The target is a Zn-ribbon domain-containing OB-fold protein from Actinomycetes.

Target sequence: MDPSPFSGGTMDLRDVPAPDLDDPLFQGYWAGTAKGKLILPRCSGCERMNWPPRAMCPHCRSLKFEWEEHRPSGTLFSWTVVGRATAPGYREVPYTVGIIALDDAPVRLMGTVVGVEPDDIAMDMPLSARFTKAGSSLEFTVVQWGPALSRPVSSI

Starting binder: REIEVDIPEHPFYIRHETNDKDDAAFLDIVLEIVEYALKGLKDKEIKEEILEAIRKAVDEDIRSQ

The predicted pose of the binder on its target:
Amino acid sequence: MDPSPFSGGTMDLRDVPAPDLDDPLFQGYWAGTAKGKLILPRCSGCERMNWPPRAMCPHCRSLKFEWEEHRPSGTLFSWTVVGRATAPGYREVPYTVGIIALDDAPVRLMGTVVGVEPDDIAMDMPLSARFTKAGSSLEFTVVQWGPALSRPVSSI
Amino acid sequence: REIEVDIPEHPFYIRHETNDKDDAAFLDIVLEIVEYALKGLKDKEIKEEILEAIRKAVDEDIRSQ
């Protein structure tokens, strides 16, 4: 049986373009992913989550935000299967980019969807985050989303 | 809701799926994902051509409703 082009597709994450890791608006997020944690900003003035991060809360105009950890789980809100692409870092097509609605906050995050065949992807499918090293000259940790992994405690 | 866009010139092909019924949100979401997929593409002219083709395809899909 030949594997599907979508099944277990391999991406060379060393070719993924690095974000601006020094951007102060995103510092808490990237520091979080480096520790395997999803850390997102909450406005200290009105307690609303702000994603993407902003210098001033658009609701209450506070300049103060608290970075807090959230469970790395959500459901698939929408997705796009890319069948042909020229962007570096995603050498094997096809691949999937999704928007994930977080379970414990009113935040939608974007990232690649892995570990599931495109024909098996479903609306509102539960997904969990995976923290994967990426980049080459400037290393960072990217979040990918996939079905929760489950395995027996007694063996690997 | 589903849309397929094929741009053979660059090449670029997508299939997008969502349960969102808001036409304005639909366009915004598709463009946001495509910009994510094109992250790292250094040729800004090609990137803009792809984004414009996507916008046209989505606008056409909305009008055909």
């Amino acid at each position: 049986m030949d594997p599907s082009p979508f099944s277990g597709g391999t991406m060379d994450l060393r070719d993924v373009p690095a974000p601006d890791l020094d951007d102060p608006l995103f510092q808490g997020y990237w520091a979080g992913t480096a520790k395997g944690k999803l850390i997102l900003p909450r406005c200290s003035g009105c307690e609303r989550m702000n994603w993407p991060p902003r210098a001033m809360c658009p609701h209450c105009r506070s300049l103060k935000f608290e970075w807090e950890e959230h469970r790395p789980s959500g459901t698939l809100f929408s997705w796009t299967v890319v069948g042909r692409a020229t962007a570096p870092g995603y050498r094997e097509v096809p691949y999937t980019v999704g928007i994930i609605a977080l379970d414990d906050a009113p935040v939608r995050l974007m990232g690649t969807v892995v570990g599931v065949e495109p024909d098996d992807i479903a609306m509102d499918m539960p997904l969990s985050a995976r923290f994967t090293k990426a980049g080459s000259s400037l290393e960072f940790t990217v979040v990918q989303w996939g079905p929760a992994l489950s395995r027996p405690v007694s063996s690997i | 809701r589903e849309i397929e866009v094929d741009i053979p010139e660059h090449p670029f092909y997508i299939r997008h799926e969502t349960n969102d019924k808001d036409d304005a949100a639909f366009l915004d979401i598709v463009l946001e994902i495509v910009e994510y997929a094109l992250k790292g593409l250094k040729d800004k002219e090609i990137k803009e051509e792809i984004l414009e083709a996507i916008r046209k395809a989505v606008d056409e899909d909305i009008r055909s409703q």

Nobody has measured binding here; every structure and outcome we discuss is a computed prediction.

## Trial 1

F12Y, Y36L and A37Y versus the starting binder, our first parent sequence: predicted binding is far weaker. In the parent, Phe12 on the second strand rests against target Val82 and Ala85. On the helix, Tyr36 covers target Val97 and Met110, while Ala37 only grazes the surface. The variant has no reliable placement, so we cannot tell which replacement does the damage.

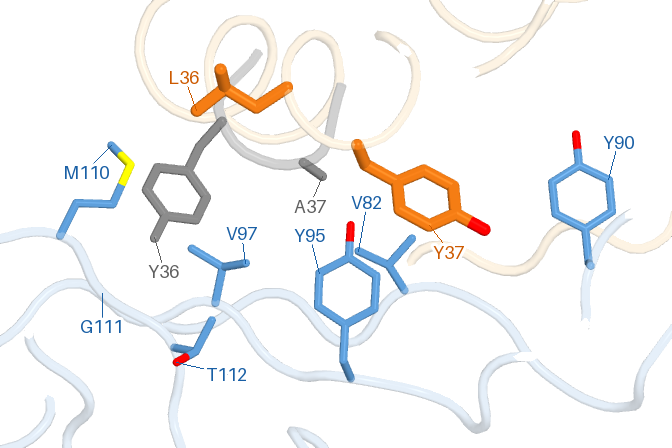
A37Y and Y36L near target Val82, Tyr95, Val97 and Met110, with old side chains gray, new ones orange and target residues blue. In every panel, a dashed line is a polar contact in that particular model; the description keeps to bonds found in a majority of the models.

## Trial 2

The I14W, E17M and K39F replacements seem to hurt predicted binding badly. The parent's Ile14 lies against target Thr80 and Val82, its Glu17 pairs backbones with target Trp79, and its Lys39 brushes target Pro17. A bulky tryptophan might crowd the paired strands, but with the variant's position uncertain, that remains a guess.

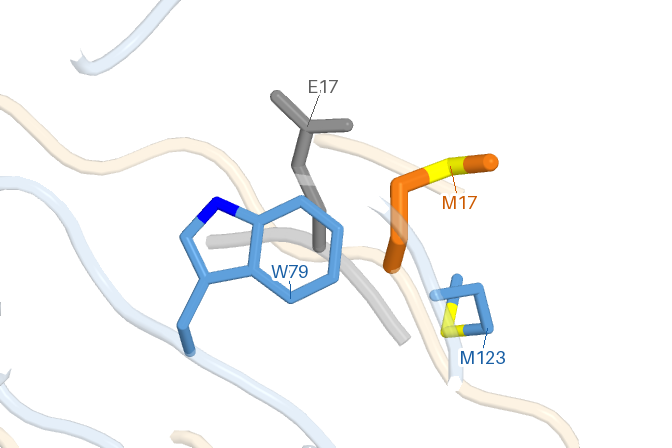
E17M beside target Trp79 and Met123, with the variant overlaid on the parent's pose.

## Trial 3

Next, Y36I, L38R and K39A in the binder: these greatly weaken predicted binding, leaving no dependable complex. Binder Leu38 and Lys39 hardly reach the target to begin with. Suspicion therefore falls on losing the Tyr36 ring from target Val97 and Met110, although that replacement is not tested alone.

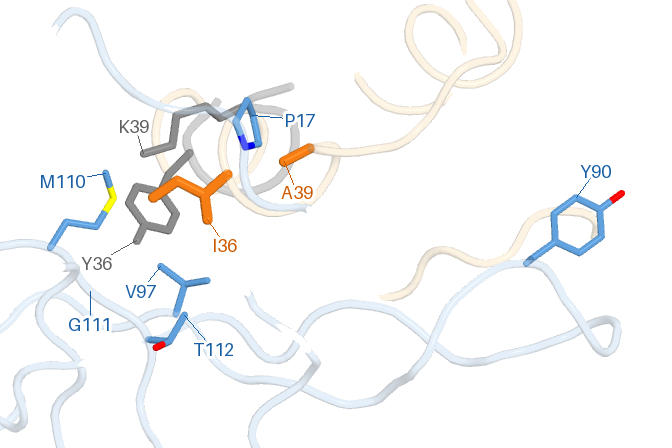
Y36I and K39A with target Pro17, Val97 and Met110.

## Trial 4

Following E32P, Y36G and L38R, we expect this binder to hold the target far less tightly. The parent's Glu32 and Tyr36 both lean on target Met110, and the variant finds no convincing position. Proline lacks the backbone hydrogen that a helix uses, and glycine adds flexibility, so the helix itself may suffer.

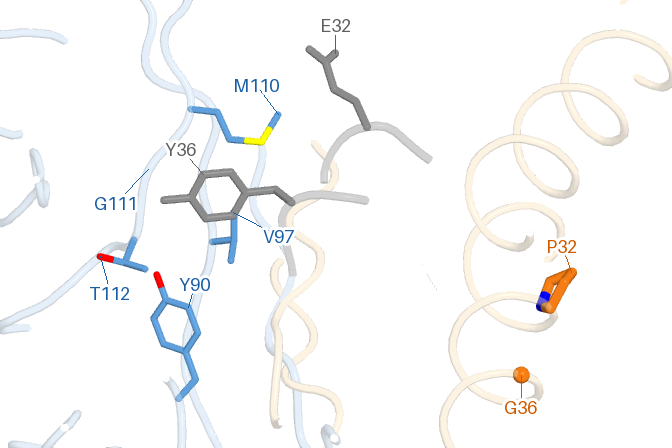
Y36G and E32P near target Val97 and Met110, superimposed on the parent's pose.

## Trial 5

If we make Y13W, T18V and I29V, the binder is predicted to bind much less strongly. The parent's strand sets Tyr13 against target Gly83 and Arg84, and Thr18 against target Ser78. Its helix sets Ile29 against target Phe77 and Ile99. These replacements look conservative, yet the variant cannot be placed with confidence, and the contacts do not tell us why.

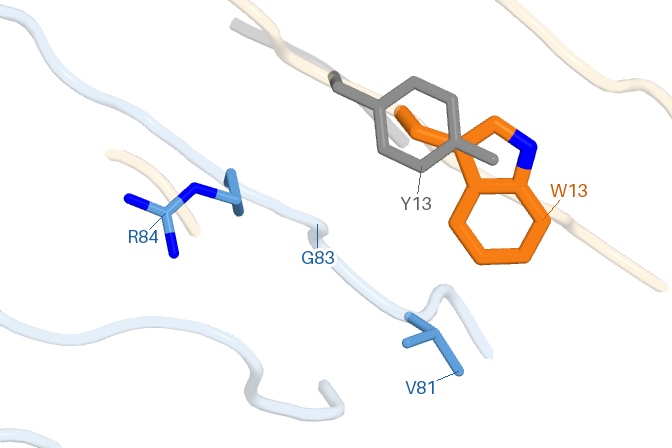
Y13W beside target Val81, Gly83 and Arg84.

## Trial 6

If N19K, I33L and K39R are introduced, the predicted verdict is improvement. Binder Asn19, just past the strand, only rests on target Met123. Lysine there adds a salt bridge to target Asp124 and a backbone hydrogen bond to target Phe77. On the helix, Leu33 keeps isoleucine's largely hydrophobic contacts and also reaches target Ser78 and Gly98, while the loop's Arg39 settles against target Pro17.

Charge pairing and a closer fit may both contribute. We carry all three replacements forward as the new parent sequence.

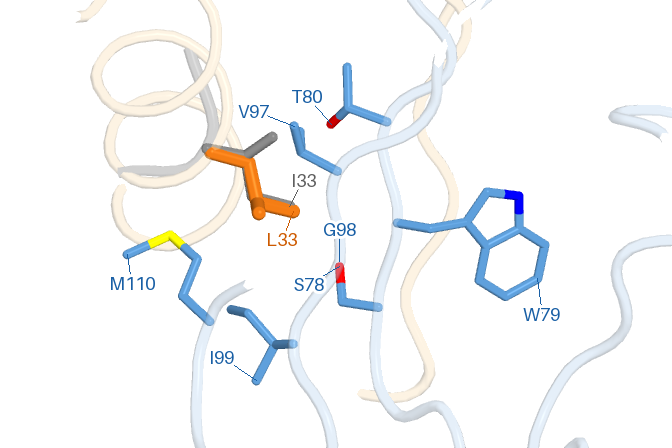
I33L among target Ser78, Trp79, Thr80, Val97, Gly98, Ile99 and Met110.

## Trial 7

H16Y, E32D and L33Q versus the parent sequence: much weaker in the prediction. Binder His16 hydrogen-bonds to target Ser78, Trp79 and Thr80, whereas tyrosine merely lies against Thr80. The binder's shorter Asp32 nearly loses target Met110. Its Gln33 does gain hydrogen bonds, but these may not repay the cost of burying a polar amide beside target Val97 and Ile99.

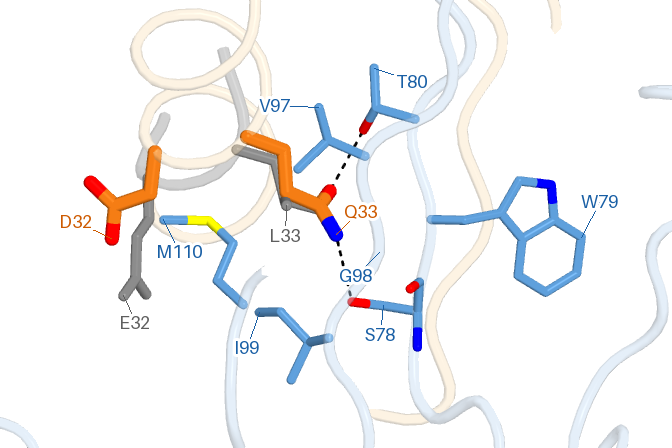
L33Q and E32D with target Ser78, Thr80, Ile99 and Met110.

## Trial 8

The E17S and L41Q replacements seem to do essentially nothing to predicted binding. Binder Ser17 keeps glutamate's hydrogen bonds to target Ser78 and Trp79, understandably, since its backbone makes them. Binder Gln41 loses most of leucine's contact with target Thr86, at no apparent net cost. We keep the parent sequence.

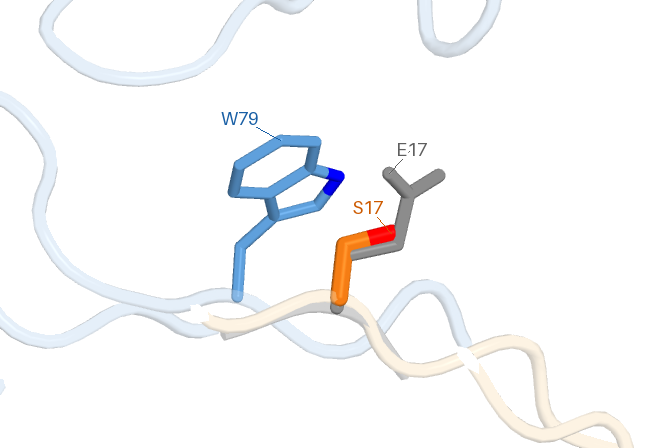
E17S next to target Trp79.

## Trial 9

Now Y13S and G40F in the binder: together they strengthen modelled binding. Ser13 preserves the strand's pairing with target Gly83 and Arg84 and adds a hydrogen bond to the Arg84 backbone. In the loop after the helix, Gly40 scarcely reaches the target, but phenylalanine spreads across target Met11, Val16, Pro17 and Tyr90.

Covering that nonpolar patch is a plausible gain, though we cannot separate it from the serine's effect. Both replacements enter the parent sequence.

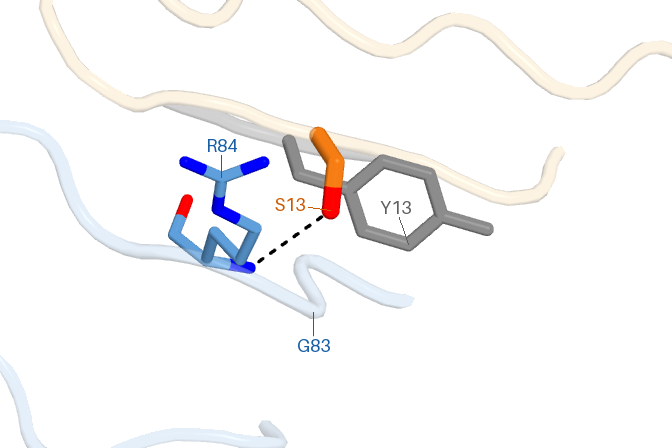
Y13S alongside target Gly83 and Arg84.

## Trial 10

Following Y36Q, A37R and F40D, the binder is expected to bind far less tightly. In the parent, Tyr36 and Ala37 both meet target Val97, and Phe40 covers the patch around target Pro17. We get no trustworthy arrangement for the variant, but polar and charged groups are probably poor partners for these greasy surfaces.

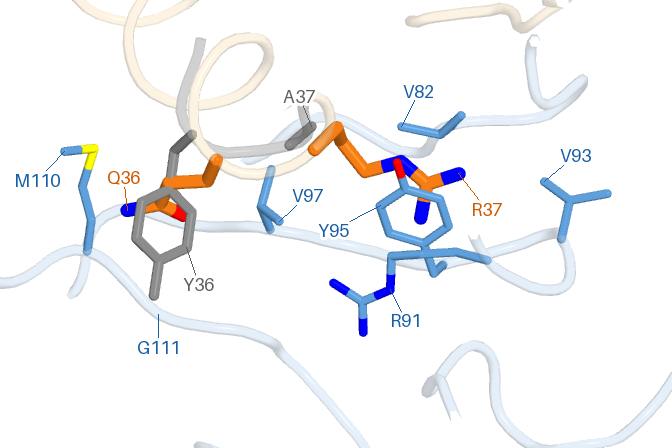
A37R and Y36Q near target Val82, Tyr95, Val97 and Met110, laid over the parent's pose.

## Trial 11

If the binder receives L33Y, R39M and F40S, it is predicted to bind much less strongly. Its Tyr33 keeps most of leucine's neighbours and adds hydrogen bonds to target Ser78 and Ile99. Its Met39 and Ser40, however, only skim the surface, and their backbone bonds to target Tyr90 disappear. The loop's lost grip may outweigh the new bonds, or tyrosine may be too large for its site.

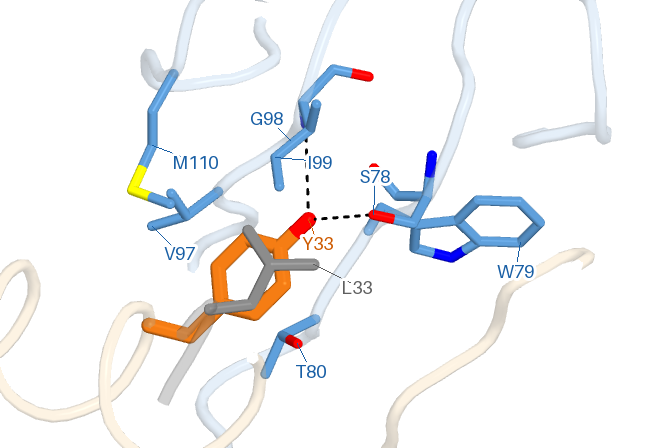
L33Y surrounded by target Ser78, Trp79, Val97, Ile99 and Met110.

## Trial 12

If L33M and F40G are introduced, the computed verdict is impairment. Binder Met33 touches the same target residues as leucine, while Gly40 gives up the ring's contacts with target Met11, Val16 and Tyr90 and hardly reaches Pro17. That points toward the missing phenylalanine, without clearing the methionine.

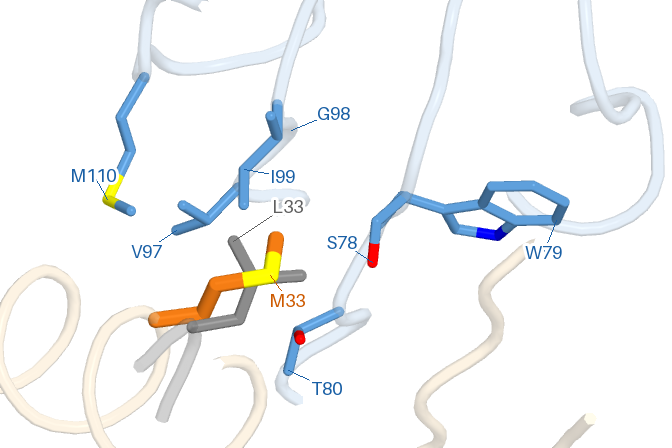
L33M with target Trp79, Thr80, Val97, Ile99 and Met110.

## Trial 13

P11Y and A37R versus the parent sequence: far weaker predicted binding, with no credible placement. Binder Pro11 leads into the second strand, resting on target Arg84 and pairing backbones with target Thr86. Binder Ala37 sits close against target Tyr95 and Val97. Arginine's charge may be unwelcome there, and losing proline may loosen the loop.

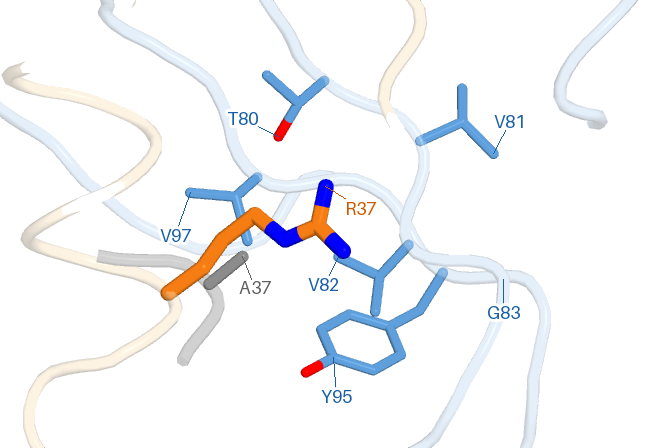
A37R near target Val82, Tyr95 and Val97.

## Trial 14

The R15V, H16M and E17Q replacements seem to hurt a great deal in the prediction. Binder positions 15 and 17 still pair backbones with target Val81 and Trp79. Between them, methionine cannot reproduce the hydrogen bonds from His16 to target Trp79 and Thr80. As in trial 7, we can suspect that the histidine matters, although again it changes in company.

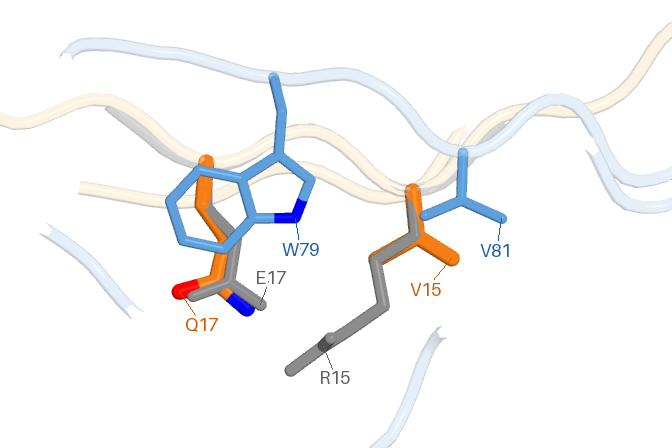
R15V and E17Q opposite target Trp79 and Val81.

## Trial 15

Consider L38W and R39Q in the binder: they sharply weaken computed binding. Both positions, where the helix ends, lose backbone hydrogen bonds to target Tyr90, and the tryptophan finds no lasting partner. Farther away, binder His10, Pro11 and Ser13 lose bonds to target Thr86 or Arg84. Binder Phe40 gains neighbours, so the whole binder may have shifted at the strand's expense.

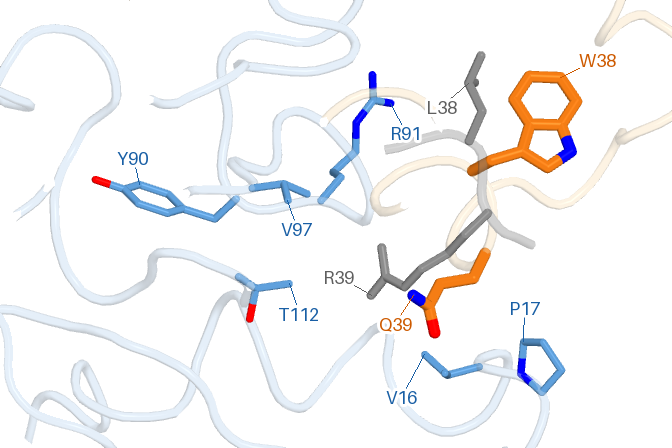
R39Q and L38W with target Val16, Pro17, Tyr90 and Arg91.

## Trial 16

Following E17S, K21V and K42V, we expect the binder to hold the target more tightly. Its Ser17 retains the contacts with target Ser78 and Trp79. In the loops, neither lysine has a steady partner; Val21 just brushes target Phe77, and Val42 stays unengaged.

The contacts do not really explain this gain. E17S made no clear difference alongside L41Q, which hints at a role for the valines. All three replacements join the parent sequence.

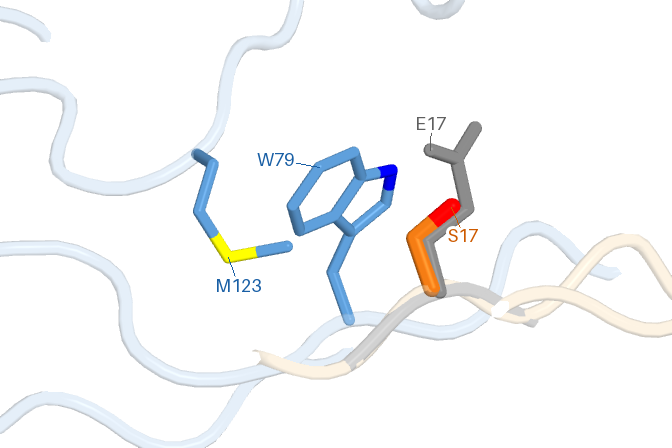
E17S near target Trp79 and Met123.

## Trial 17

If we apply D6E, F12I and Y36W, the binder is modelled to bind much less strongly. On its first strand, Glu6 keeps aspartate's charge but loses the salt bridge to target Arg84, and binder Pro11 and Ser13 also lose contacts with that arginine. Binder Ile12 still meets target Val82, and Trp36 extends to target Thr112. The larger ring apparently cannot offset the disruption around Arg84, and could even contribute to it.

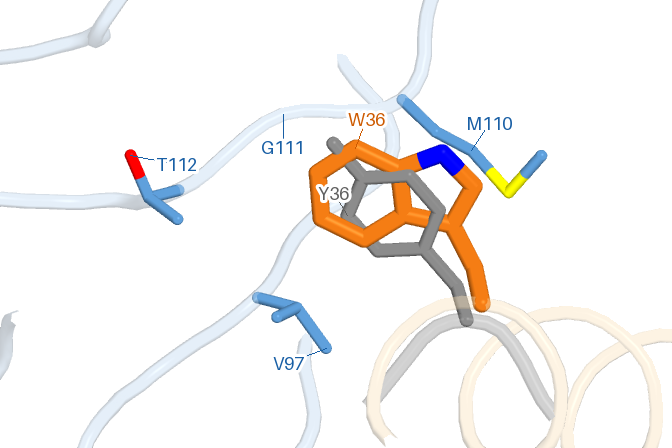
Y36W against target Val97, Met110, Gly111 and Thr112.

## Trial 18

If K19Q, A37Y and F40I are introduced, the predicted verdict is impairment. Binder Gln19 trades the salt bridge with target Asp124 for a hydrogen bond. Binder Tyr37 reaches target Val82, Ala85 and Tyr90 but gives up alanine's contact with Val97, and Ile40 keeps target Pro17 while losing Val16. Either the lost charge pair or the rearranged packing could be responsible.

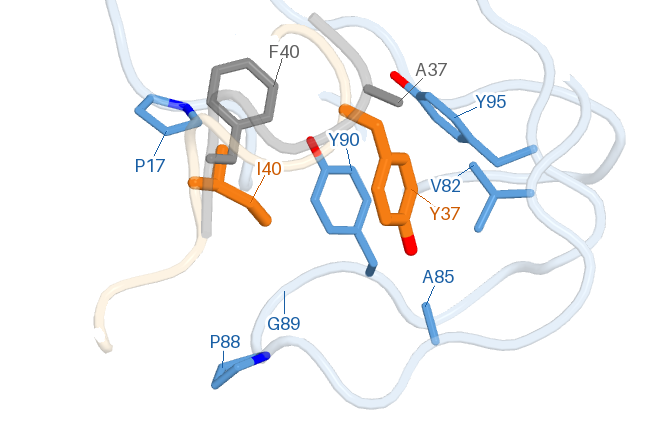
A37Y and F40I among target Pro17, Val82, Ala85, Tyr90 and Tyr95.

## Trial 19

K19R, E32R and L38F versus the parent sequence: weaker predicted binding. Binder Arg19 keeps the salt bridge to target Asp124 but loses the backbone bond to target Phe77, so charge may be only part of what lysine offers. On the helix, Arg32 largely withdraws from target Met110, and Phe38, like the leucine before it, makes no stable contact.

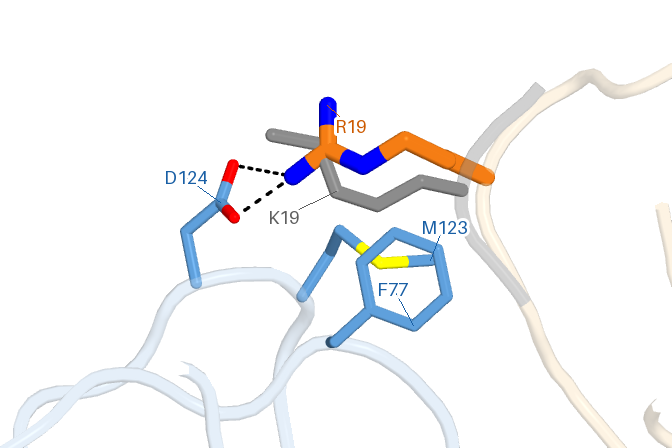
K19R beside target Phe77, Met123 and Asp124.

## What the predictions favor

Our best design comes from trial 16. It carries Y13S, E17S, N19K, K21V, I33L, K39R, G40F and K42V, has a confidently modelled interface, and is predicted to bind far better than the starting binder.

Final sequence: REIEVDIPEHPFSIRHSTKDVDDAAFLDIVLELVEYALRFLVDKEIKEEILEAIRKAVDEDIRSQ

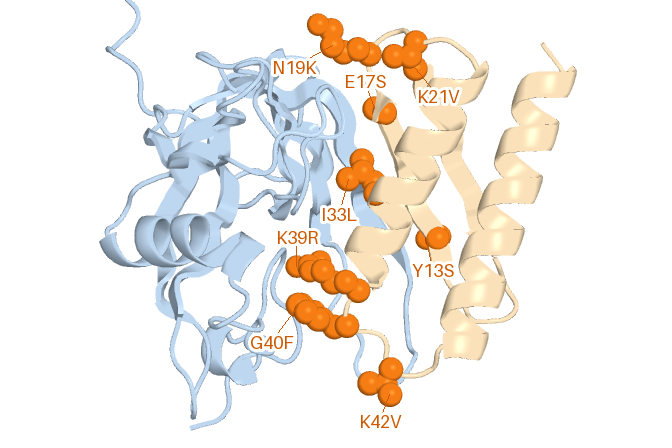
The whole final complex, with the target pale blue, the binder pale orange and side chains that differ from the start as orange spheres.

So what does this target want? First, the predictions favor a binder strand that pairs backbones with the target from Phe77 to Arg84. Small serines suffice at binder positions 13 and 17, while His16 supplies side-chain hydrogen bonds. Complementary charges flank this pairing: binder Asp6 meets target Arg84, and binder Lys19 meets target Asp124.

Second, they favor nonpolar cover for target Val97, Ile99 and Met110, from a helix with leucine at 33, tyrosine at 36 and a small alanine at 37. Beyond it, binder Phe40 covers target Val16 and Pro17.

They disfavor variants that put polar or charged groups in place of those packing residues, put proline and glycine into the helix, replace binder His16 or loosen the hold on target Arg84. Because the replacements come in groups, each preference is an inference. Still, new contacts repeatedly fail to improve predicted binding when established ones are lost along the way.